Point mutations in a minibinder against a RelE/ParE family toxin

The target was a type II toxin-antitoxin system RelE/ParE family toxin from Stenotrophomonas.

Target sequence: MGKKNKASKKGADKVGTAKKSQPVREFAFHGSAQDDLSDLPENIRDRFSVALTAVQHGLEPTIAFRHLHVSKGKSAIELKINGRPAYRVVYTTKRPGKVDVVYAGKKTAQGTDTAMMETVEKRLSNL

Starting minibinder sequence: MEEVRRLLRKLRKDPELRDSVEAIEDFIDYAERKGKLESEPGMSVVEEVLKVLLRKAKRVSKRRGSSEVEDLAKELLREYRKWRREVERAQAAQ

The predicted pose of the binder on its target:
């Protein structure tokens, strides 16, 4: 069937011709954050996934969160799922068109905020 | 949306699906409070997360040897899409 009017293109390289996408942010994962998020228990990952999907579309996350103020004027948002264990995901939307995920992990019994913040600061510095 | 919420409540009773369903309900509640439930991007977000829930329900059903939760999740996605089309049609008529 005639698929389209002009573009008679075979699905060979679609070299950057698709510019009509919706304005949805793209995820970018830094350091080990993608693997760390994938390694979370499935139920926890699903909850973060819904919240991150909302953020990807420009909405507020729908789970508990707080703003993190890190050194050098950088900022990020920390998503929180509490419990035993508790879990955290940190992202920023400062880069246009992106959701930069810089941390995912289980909160430890001690000093997790400090270790998390060092990781977040380091990964934000690479943006 | 009444049927969508009824089906979500049924699925929430399942311990393996409860957290996922609650996350979806939280988003729907948020969107409703902000007047964003009947507009983009809210409608697209809800449909996307319901598709993810269906994939999970399929895995659970396969492991259990029962189509019960998969059937409910399919019905949920169908009812949501029906509601979404009604909203979009009403908006196009304005």
């Amino acid at each position: 069937m005639g698929k389209k009017n002009k573009a008679s293109k075979k699905g060979a390289d679609k070299v950057g011709t698709a510019k009509k996408s919706q304005p949805v942010r793209e995820f970018a994962f830094h350091g080990s954050a993608q693997d760390d998020l994938s390694d979370l228990p499935e139920n926890i990952r699903d909850r973060f996934s819904v919240a991150l999907t909302a953020v990807q579309h420009g909405l507020e996350p729908t789970i508990a969160f707080r703003h993190l103020h890190v050194s050098k004027g950088k900022s990020a948002i920390e998503l929180k799922i509490n419990g035993r264990p508790a879990y955290r995901v940190v992202y920023t939307t400062k880069r246009p068109g992106k959701v930069d995920v810089v941390y995912a992990g289980k909160k430890t019994a001690q000093g997790t905020d400090t270790a998390m913040m060092e990781t977040v600061e380091k990964r934000l510095s690479n943006l | 949306m009444e049927e969508v919420r009824r089906l979500l409540r049924k699925l929430r009773k399942d311990p393996e699906l409860r957290d996922s369903v609650e996350a979806i309900e939280d988003f729907i509640d948020y969107a409703e409070r902000k007047g964003k439930l009947e507009s983009e991007p809210g409608m697209s977000v809800v449909e996307e997360v319901l598709k993810v829930l269906l994939r999970k329900a399929k895995r659970v059903s396969k492991r259990r040897g029962s189509s019960e939760v998969e059937d409910l999740a399919k019905e949920l996605l169908r009812e949501y899409r029906k509601w979404r089309r009604e909203v979009e049609r009403a908006q196009a008529a304005q």

All structures here were predicted, and every statement about binding was computed from them rather than measured.

1. The first candidate carried Phe27Asn, in helix 2 of the binder, where the phenylalanine lay against target residues Ala54, Leu59 and Thr62. Relative to the starting design, the first incumbent, the mutation was expected to reduce affinity. The candidate could not be placed reliably on the target, probably because a small polar amide was a poor cover for this largely nonpolar patch.

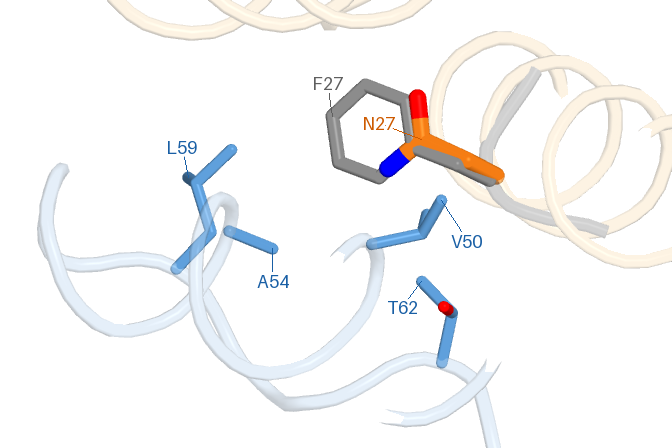
Phe27Asn on the incumbent's pose, with the old side chain gray, the new one orange, and target Val50, Ala54, Leu59 and Thr62 blue. Throughout, dashed lines are the polar contacts of just the one model drawn; the text goes by what most predictions agree on, which may be fewer bonds.

2. Ile24Phe enlarged a helix 2 residue that only grazed target Val50. Predicted affinity fell, and the incumbent stayed. No dependable binding mode emerged. Since the isoleucine had offered little direct contact, the ring may have disturbed the binder's own packing or crowded the interface.

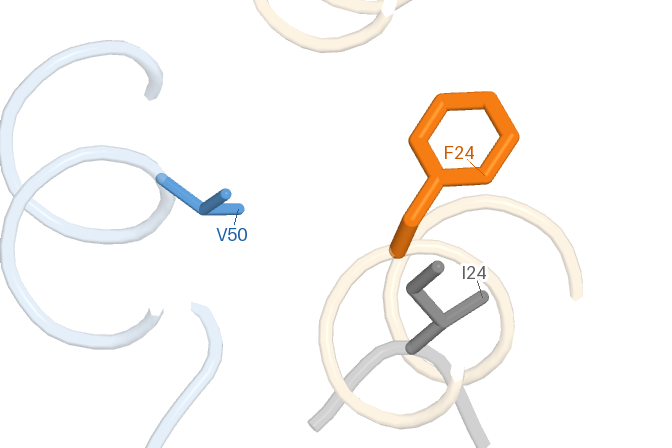
Ile24Phe beside target Val50.

3. Phe27Met replaced the ring that met target Ala54, Leu59 and Thr62 with a flexible, nonpolar chain. This too was expected to reduce affinity, and the binder's position became uncertain. Hydrophobicity alone seemed insufficient here, which suggested a role for the flat, rigid shape of phenylalanine.

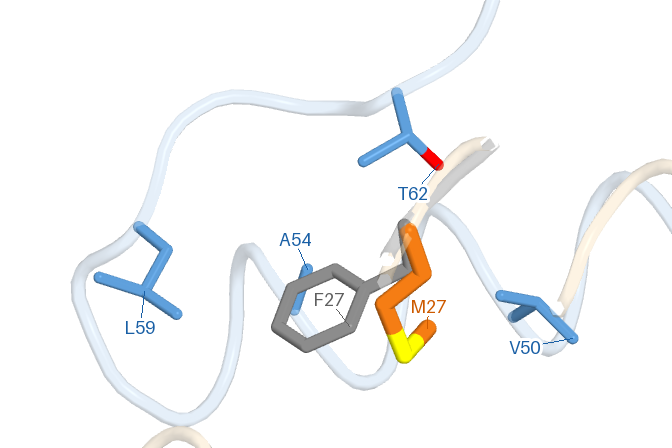
Phe27Met on the incumbent's pose, with target Val50, Ala54, Leu59 and Thr62.

4. In binder helix 3, Val45Leu lengthened a side chain that rested against target Ala54 and His57. A reduction in affinity was expected. The model found no convincing arrangement for the complex, perhaps because valine already filled the space between the two helices.

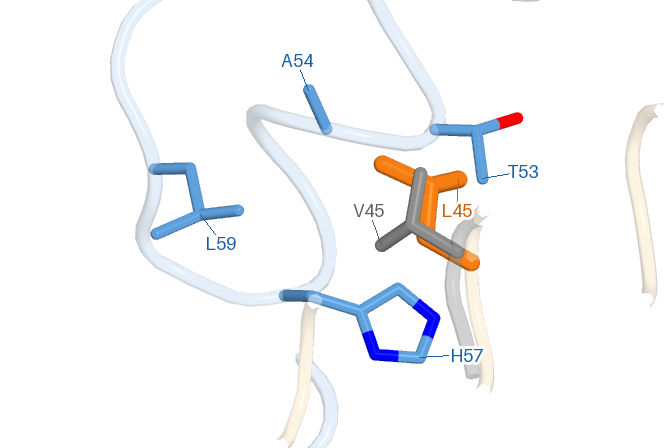
Val45Leu on the incumbent's pose, facing target Thr53, Ala54, His57 and Leu59.

5. Ala92Arg placed a positive charge in helix 4, near the binder's C terminus, where the alanine had no lasting contact with the target. Expected affinity was essentially unchanged, and the mutation was not kept. The arginine found no stable partner either, which probably explained its neutrality.

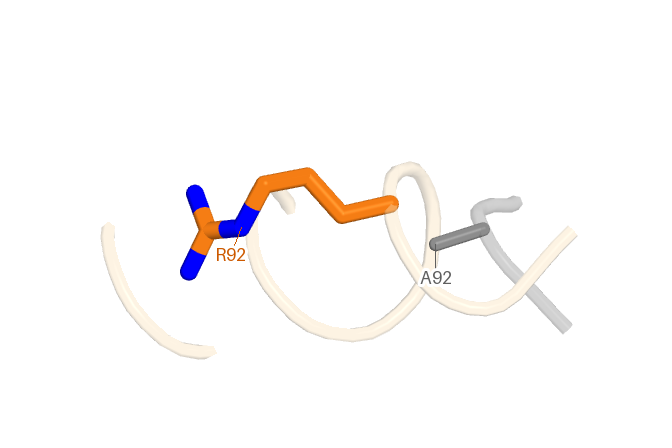
Ala92Arg, with no target residue near enough to be drawn.

6. With Phe27Ile, a branched aliphatic side chain took the place of the ring that covered target Ala54, Leu59 and Thr62. The change was expected to reduce affinity and left the docking unresolved. Isoleucine presumably lacked the reach and broad face needed to span the patch.

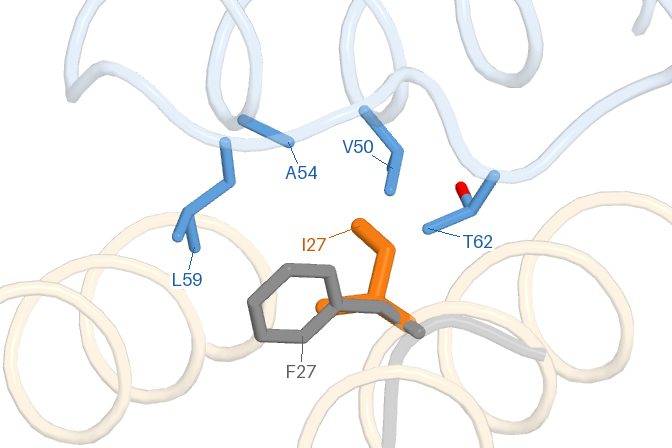
Phe27Ile on the incumbent's pose, near target Val50, Ala54, Leu59 and Thr62.

7. Val45Ile added one methylene group to the binder residue touching target Ala54 and His57, while keeping its beta branching. Affinity was expected to drop sharply. No trustworthy complex was obtained, and together with the leucine result this pointed to a tight limit on size.

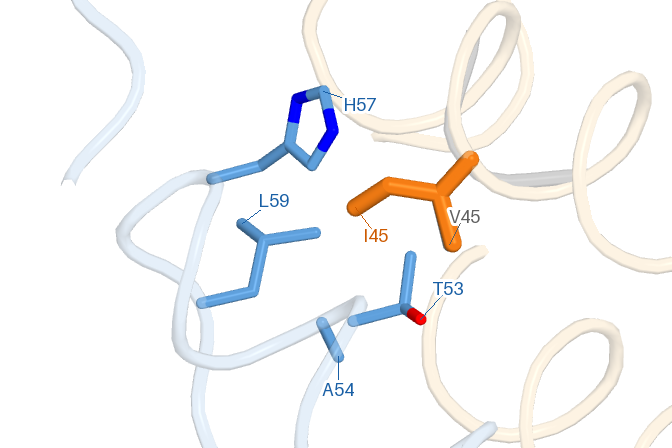
Val45Ile on the incumbent's pose, opposite target Thr53, Ala54, His57 and Leu59.

8. Phe27Pro put proline into helix 2 at the site that contacted target Ala54, Leu59 and Thr62. The prediction was for reduced affinity, with no well-defined placement of the binder. Besides removing the aromatic surface, proline may have distorted the helix, since it cannot donate a backbone hydrogen bond.

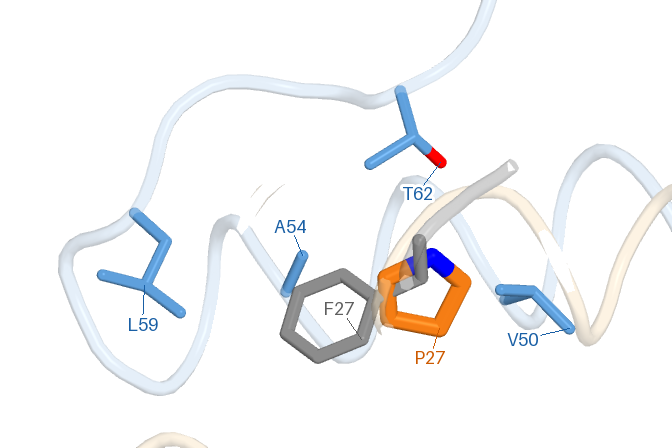
Phe27Pro on the incumbent's pose, alongside target Val50, Ala54, Leu59 and Thr62.

9. Ala23Trp introduced an indole where a methyl group on helix 2 had nestled against target Arg47 and Val50. It was expected to reduce affinity greatly. The candidate had no reliable docked position, most likely because the helix approached the target too closely here to admit a bulky residue.

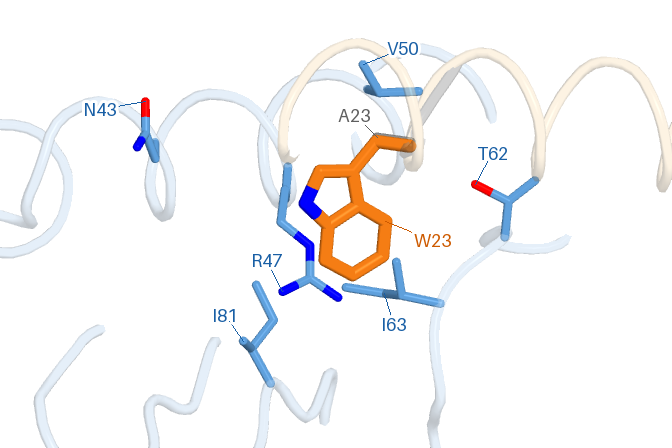
Ala23Trp on the incumbent's pose, among target Asn43, Arg47, Val50, Thr62, Ile63 and Ile81.

10. Pro41Asn altered a residue early in helix 3, where proline leaned on target His57 and Leu59. The mutation was expected to enhance affinity greatly, and this candidate became the incumbent. The binder shifted on the target, with Asn41 contacting target Gln22 and Leu59 and forming a hydrogen bond to the backbone of target His57. That bond, which a proline side chain cannot make, plausibly anchored the helix, although freeing the binder's backbone may also have helped.

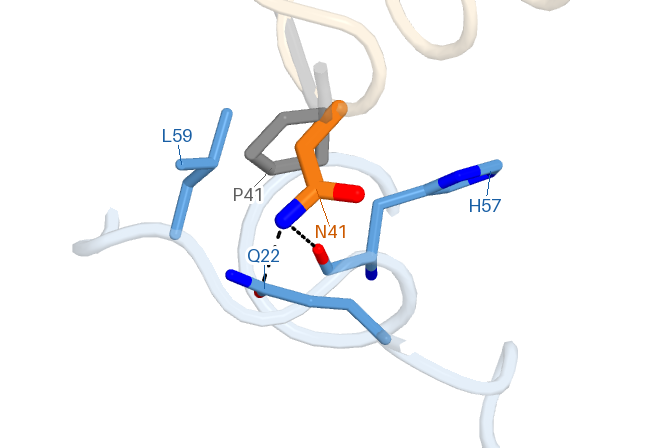
Pro41Asn with the earlier binder laid onto the candidate's pose, showing target Gln22, His57 and Leu59.

11. In the Asn41 background, Val45Glu put a charge on a residue that now touched target Thr53, Ala54 and His57. A large loss of affinity was expected, and the complex could not be modelled with confidence. Like leucine and isoleucine, glutamate was probably too large, and burying its carboxylate would have added a further cost.

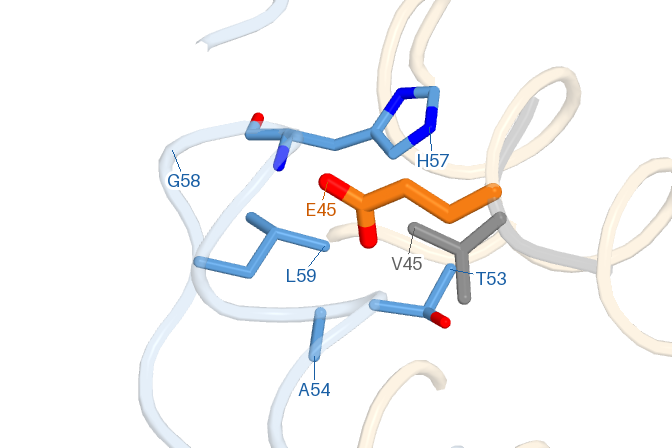
Val45Glu on the incumbent's pose, with target Thr53, Ala54, His57, Gly58 and Leu59.

12. Tyr30Glu exchanged a helix 2 aromatic residue, which lay against target Thr62, for an acidic one. The exchange was expected to reduce affinity. Glu30 made no persistent contact with the target. Loss of the ring's packing was the likely cause, and repulsion from nearby target Glu60 may have contributed.

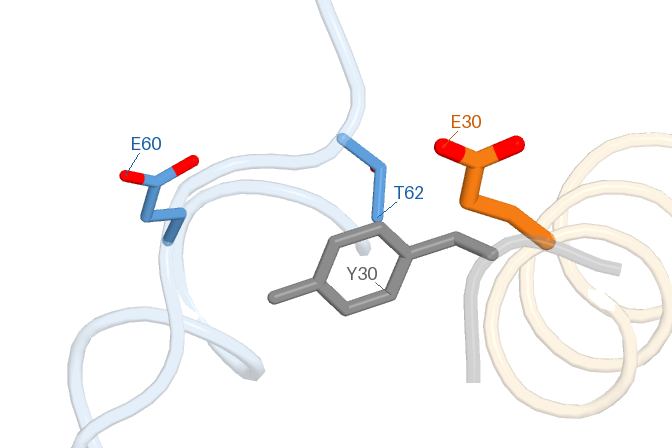
Tyr30Glu near target Glu60 and Thr62.

13. At the same position, Tyr30Trp substituted a larger ring system for the tyrosine touching target Thr62. A large enhancement of affinity was expected, and the candidate, carrying Pro41Asn + Tyr30Trp, took over as incumbent. Trp30 spread across target Leu59, Glu60 and Thr62, and the binder shifted again. Binder Phe27 gained contact with target Val50, while binder Lys34 formed a salt bridge with target Glu60. The broad indole apparently covered the target loop more fully and seated the rest of helix 2 better.

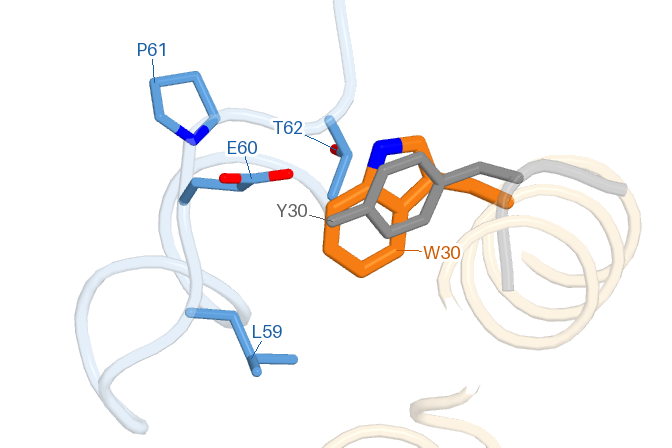
Tyr30Trp beside target Leu59, Glu60, Pro61 and Thr62.

14. Val49His brought a polar ring into helix 3, where valine met target Val50 and Thr53. It was expected to reduce affinity markedly. His49 kept both contacts, reached target Ser49 and hydrogen-bonded to Thr53. Target His57 also gained packing from binder Asn41 and a hydrogen bond from binder Glu48. However, binder Glu40 lost target Lys20, and binder Val45 lost target Ala54. The new interactions probably could not repay the disturbed packing and the cost of partly burying a polar group.

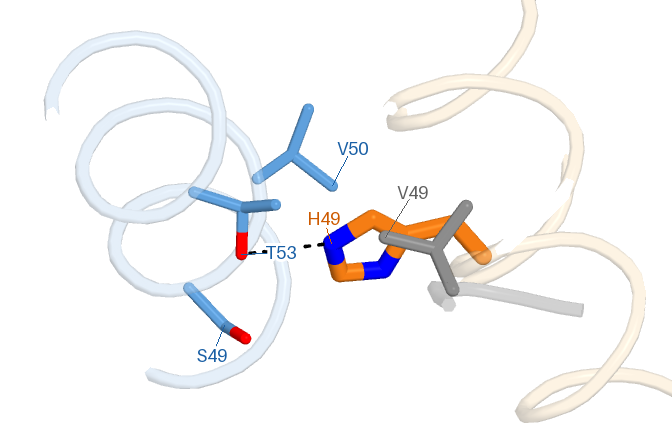
Val49His facing target Ser49, Val50 and Thr53.

15. Asn41Trp replaced the binder residue that bonded to the backbone of target His57 and touched target Leu59. Predicted affinity fell steeply, and no clear binding mode remained. The indole was presumably too bulky for this site and unable to reproduce the asparagine's hydrogen bond.

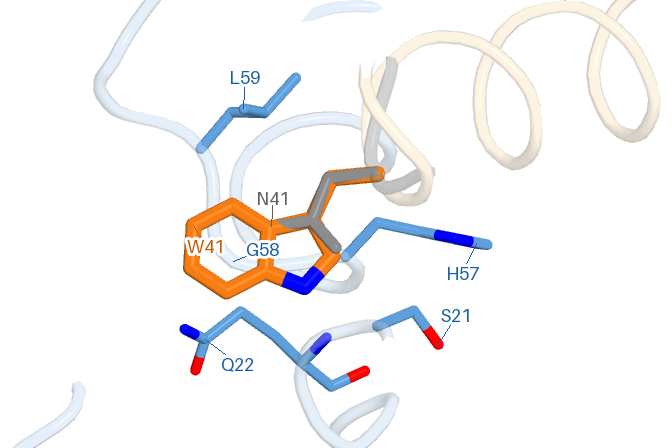
Asn41Trp on the incumbent's pose, among target Ser21, Gln22, His57, Gly58 and Leu59.

16. Gly42Leu added a side chain at a helix 3 position that had only brushed target Leu59. This was expected to reduce affinity severely. The binder could no longer be positioned with any certainty, suggesting that the absence of a side chain had left needed room for target Leu59.

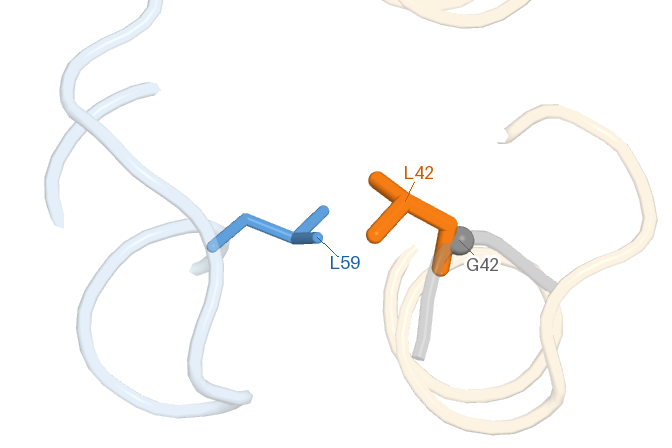
Gly42Leu on the incumbent's pose, next to target Leu59.

17. Ala92His changed the helix 4 alanine, which in this incumbent made glancing contact with target Lys19. Little change in affinity was expected, so the incumbent stood. His92 had no consistent partner on the target. Binder Glu40 lost its contact with target Lys20, which implied that this contact contributed little by itself.

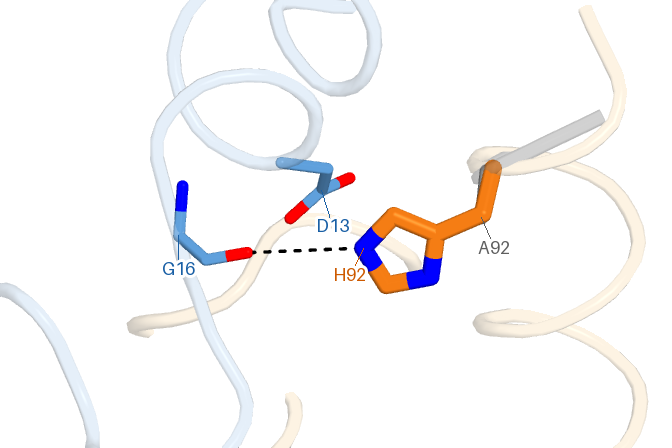
Ala92His with the earlier binder laid onto the candidate's pose, showing target Asp13 and Gly16.

18. Ala92Arg was tried again, now in the double mutant, where the alanine lightly touched target Lys19. Affinity was expected to stay about level, and the mutation was not retained. The binder's placement shifted, but Arg92 formed no durable contact, consistent with a position outside the working interface.

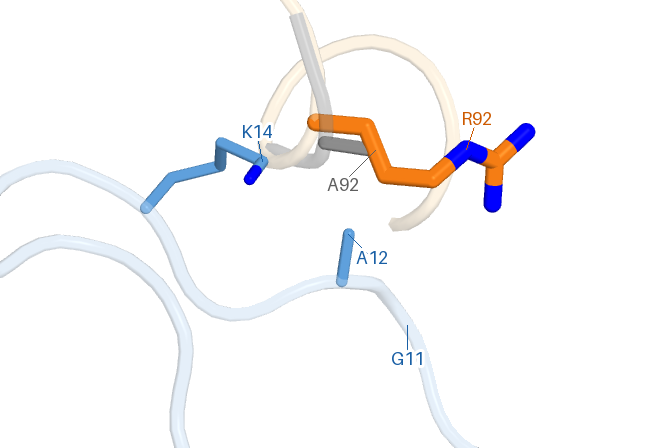
Ala92Arg with the earlier binder laid onto the candidate's pose, showing target Gly11, Ala12 and Lys14.

The best design overall was Pro41Asn + Tyr30Trp. Its interface was predicted with confidence, and the two mutations were expected to enhance affinity greatly over the starting design.

Final sequence: MEEVRRLLRKLRKDPELRDSVEAIEDFIDWAERKGKLESENGMSVVEEVLKVLLRKAKRVSKRRGSSEVEDLAKELLREYRKWRREVERAQAAQ

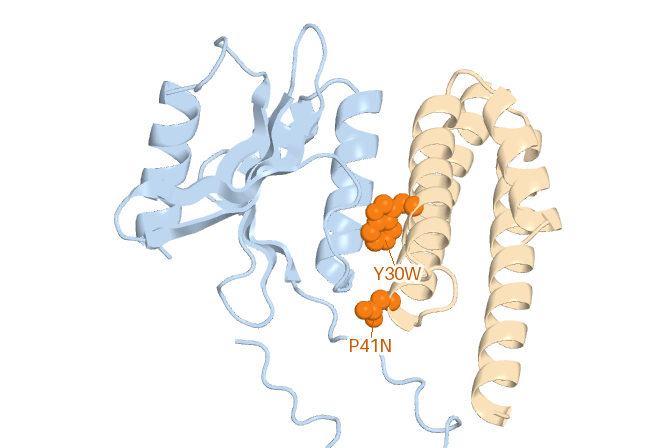
The whole final complex, with the target pale blue, the binder pale orange, and the side chains of Pro41Asn + Tyr30Trp as orange spheres.

The predictions favored a binder whose helices 2 and 3 covered target Val50, Thr53, Ala54 and His57 and the adjoining loop from Leu59 to Thr62. On helix 2, this called for broad aromatic side chains: phenylalanine at position 27, which outperformed every replacement tried, and tryptophan at 30. On helix 3, they favored asparagine at 41, able to hydrogen-bond to the backbone of target His57, and compact valines at 45 and 49. Polar contacts bordered this core, with binder Ser20 hydrogen-bonded to target Asp46, and binder Lys34 and Lys56 in salt bridges with target Glu60 and Glu42, respectively, although none was tested by mutation.

The predictions disfavored added bulk at binder Ala23, Ile24, Gly42 and Val45, as well as tryptophan at 41, histidine at 49 and glutamate at 30 or 45. Changes at position 92 made little difference. A larger aromatic surface was favored at position 30, beside the target loop, whereas small side chains were preferred where the binder lay close against the target helix.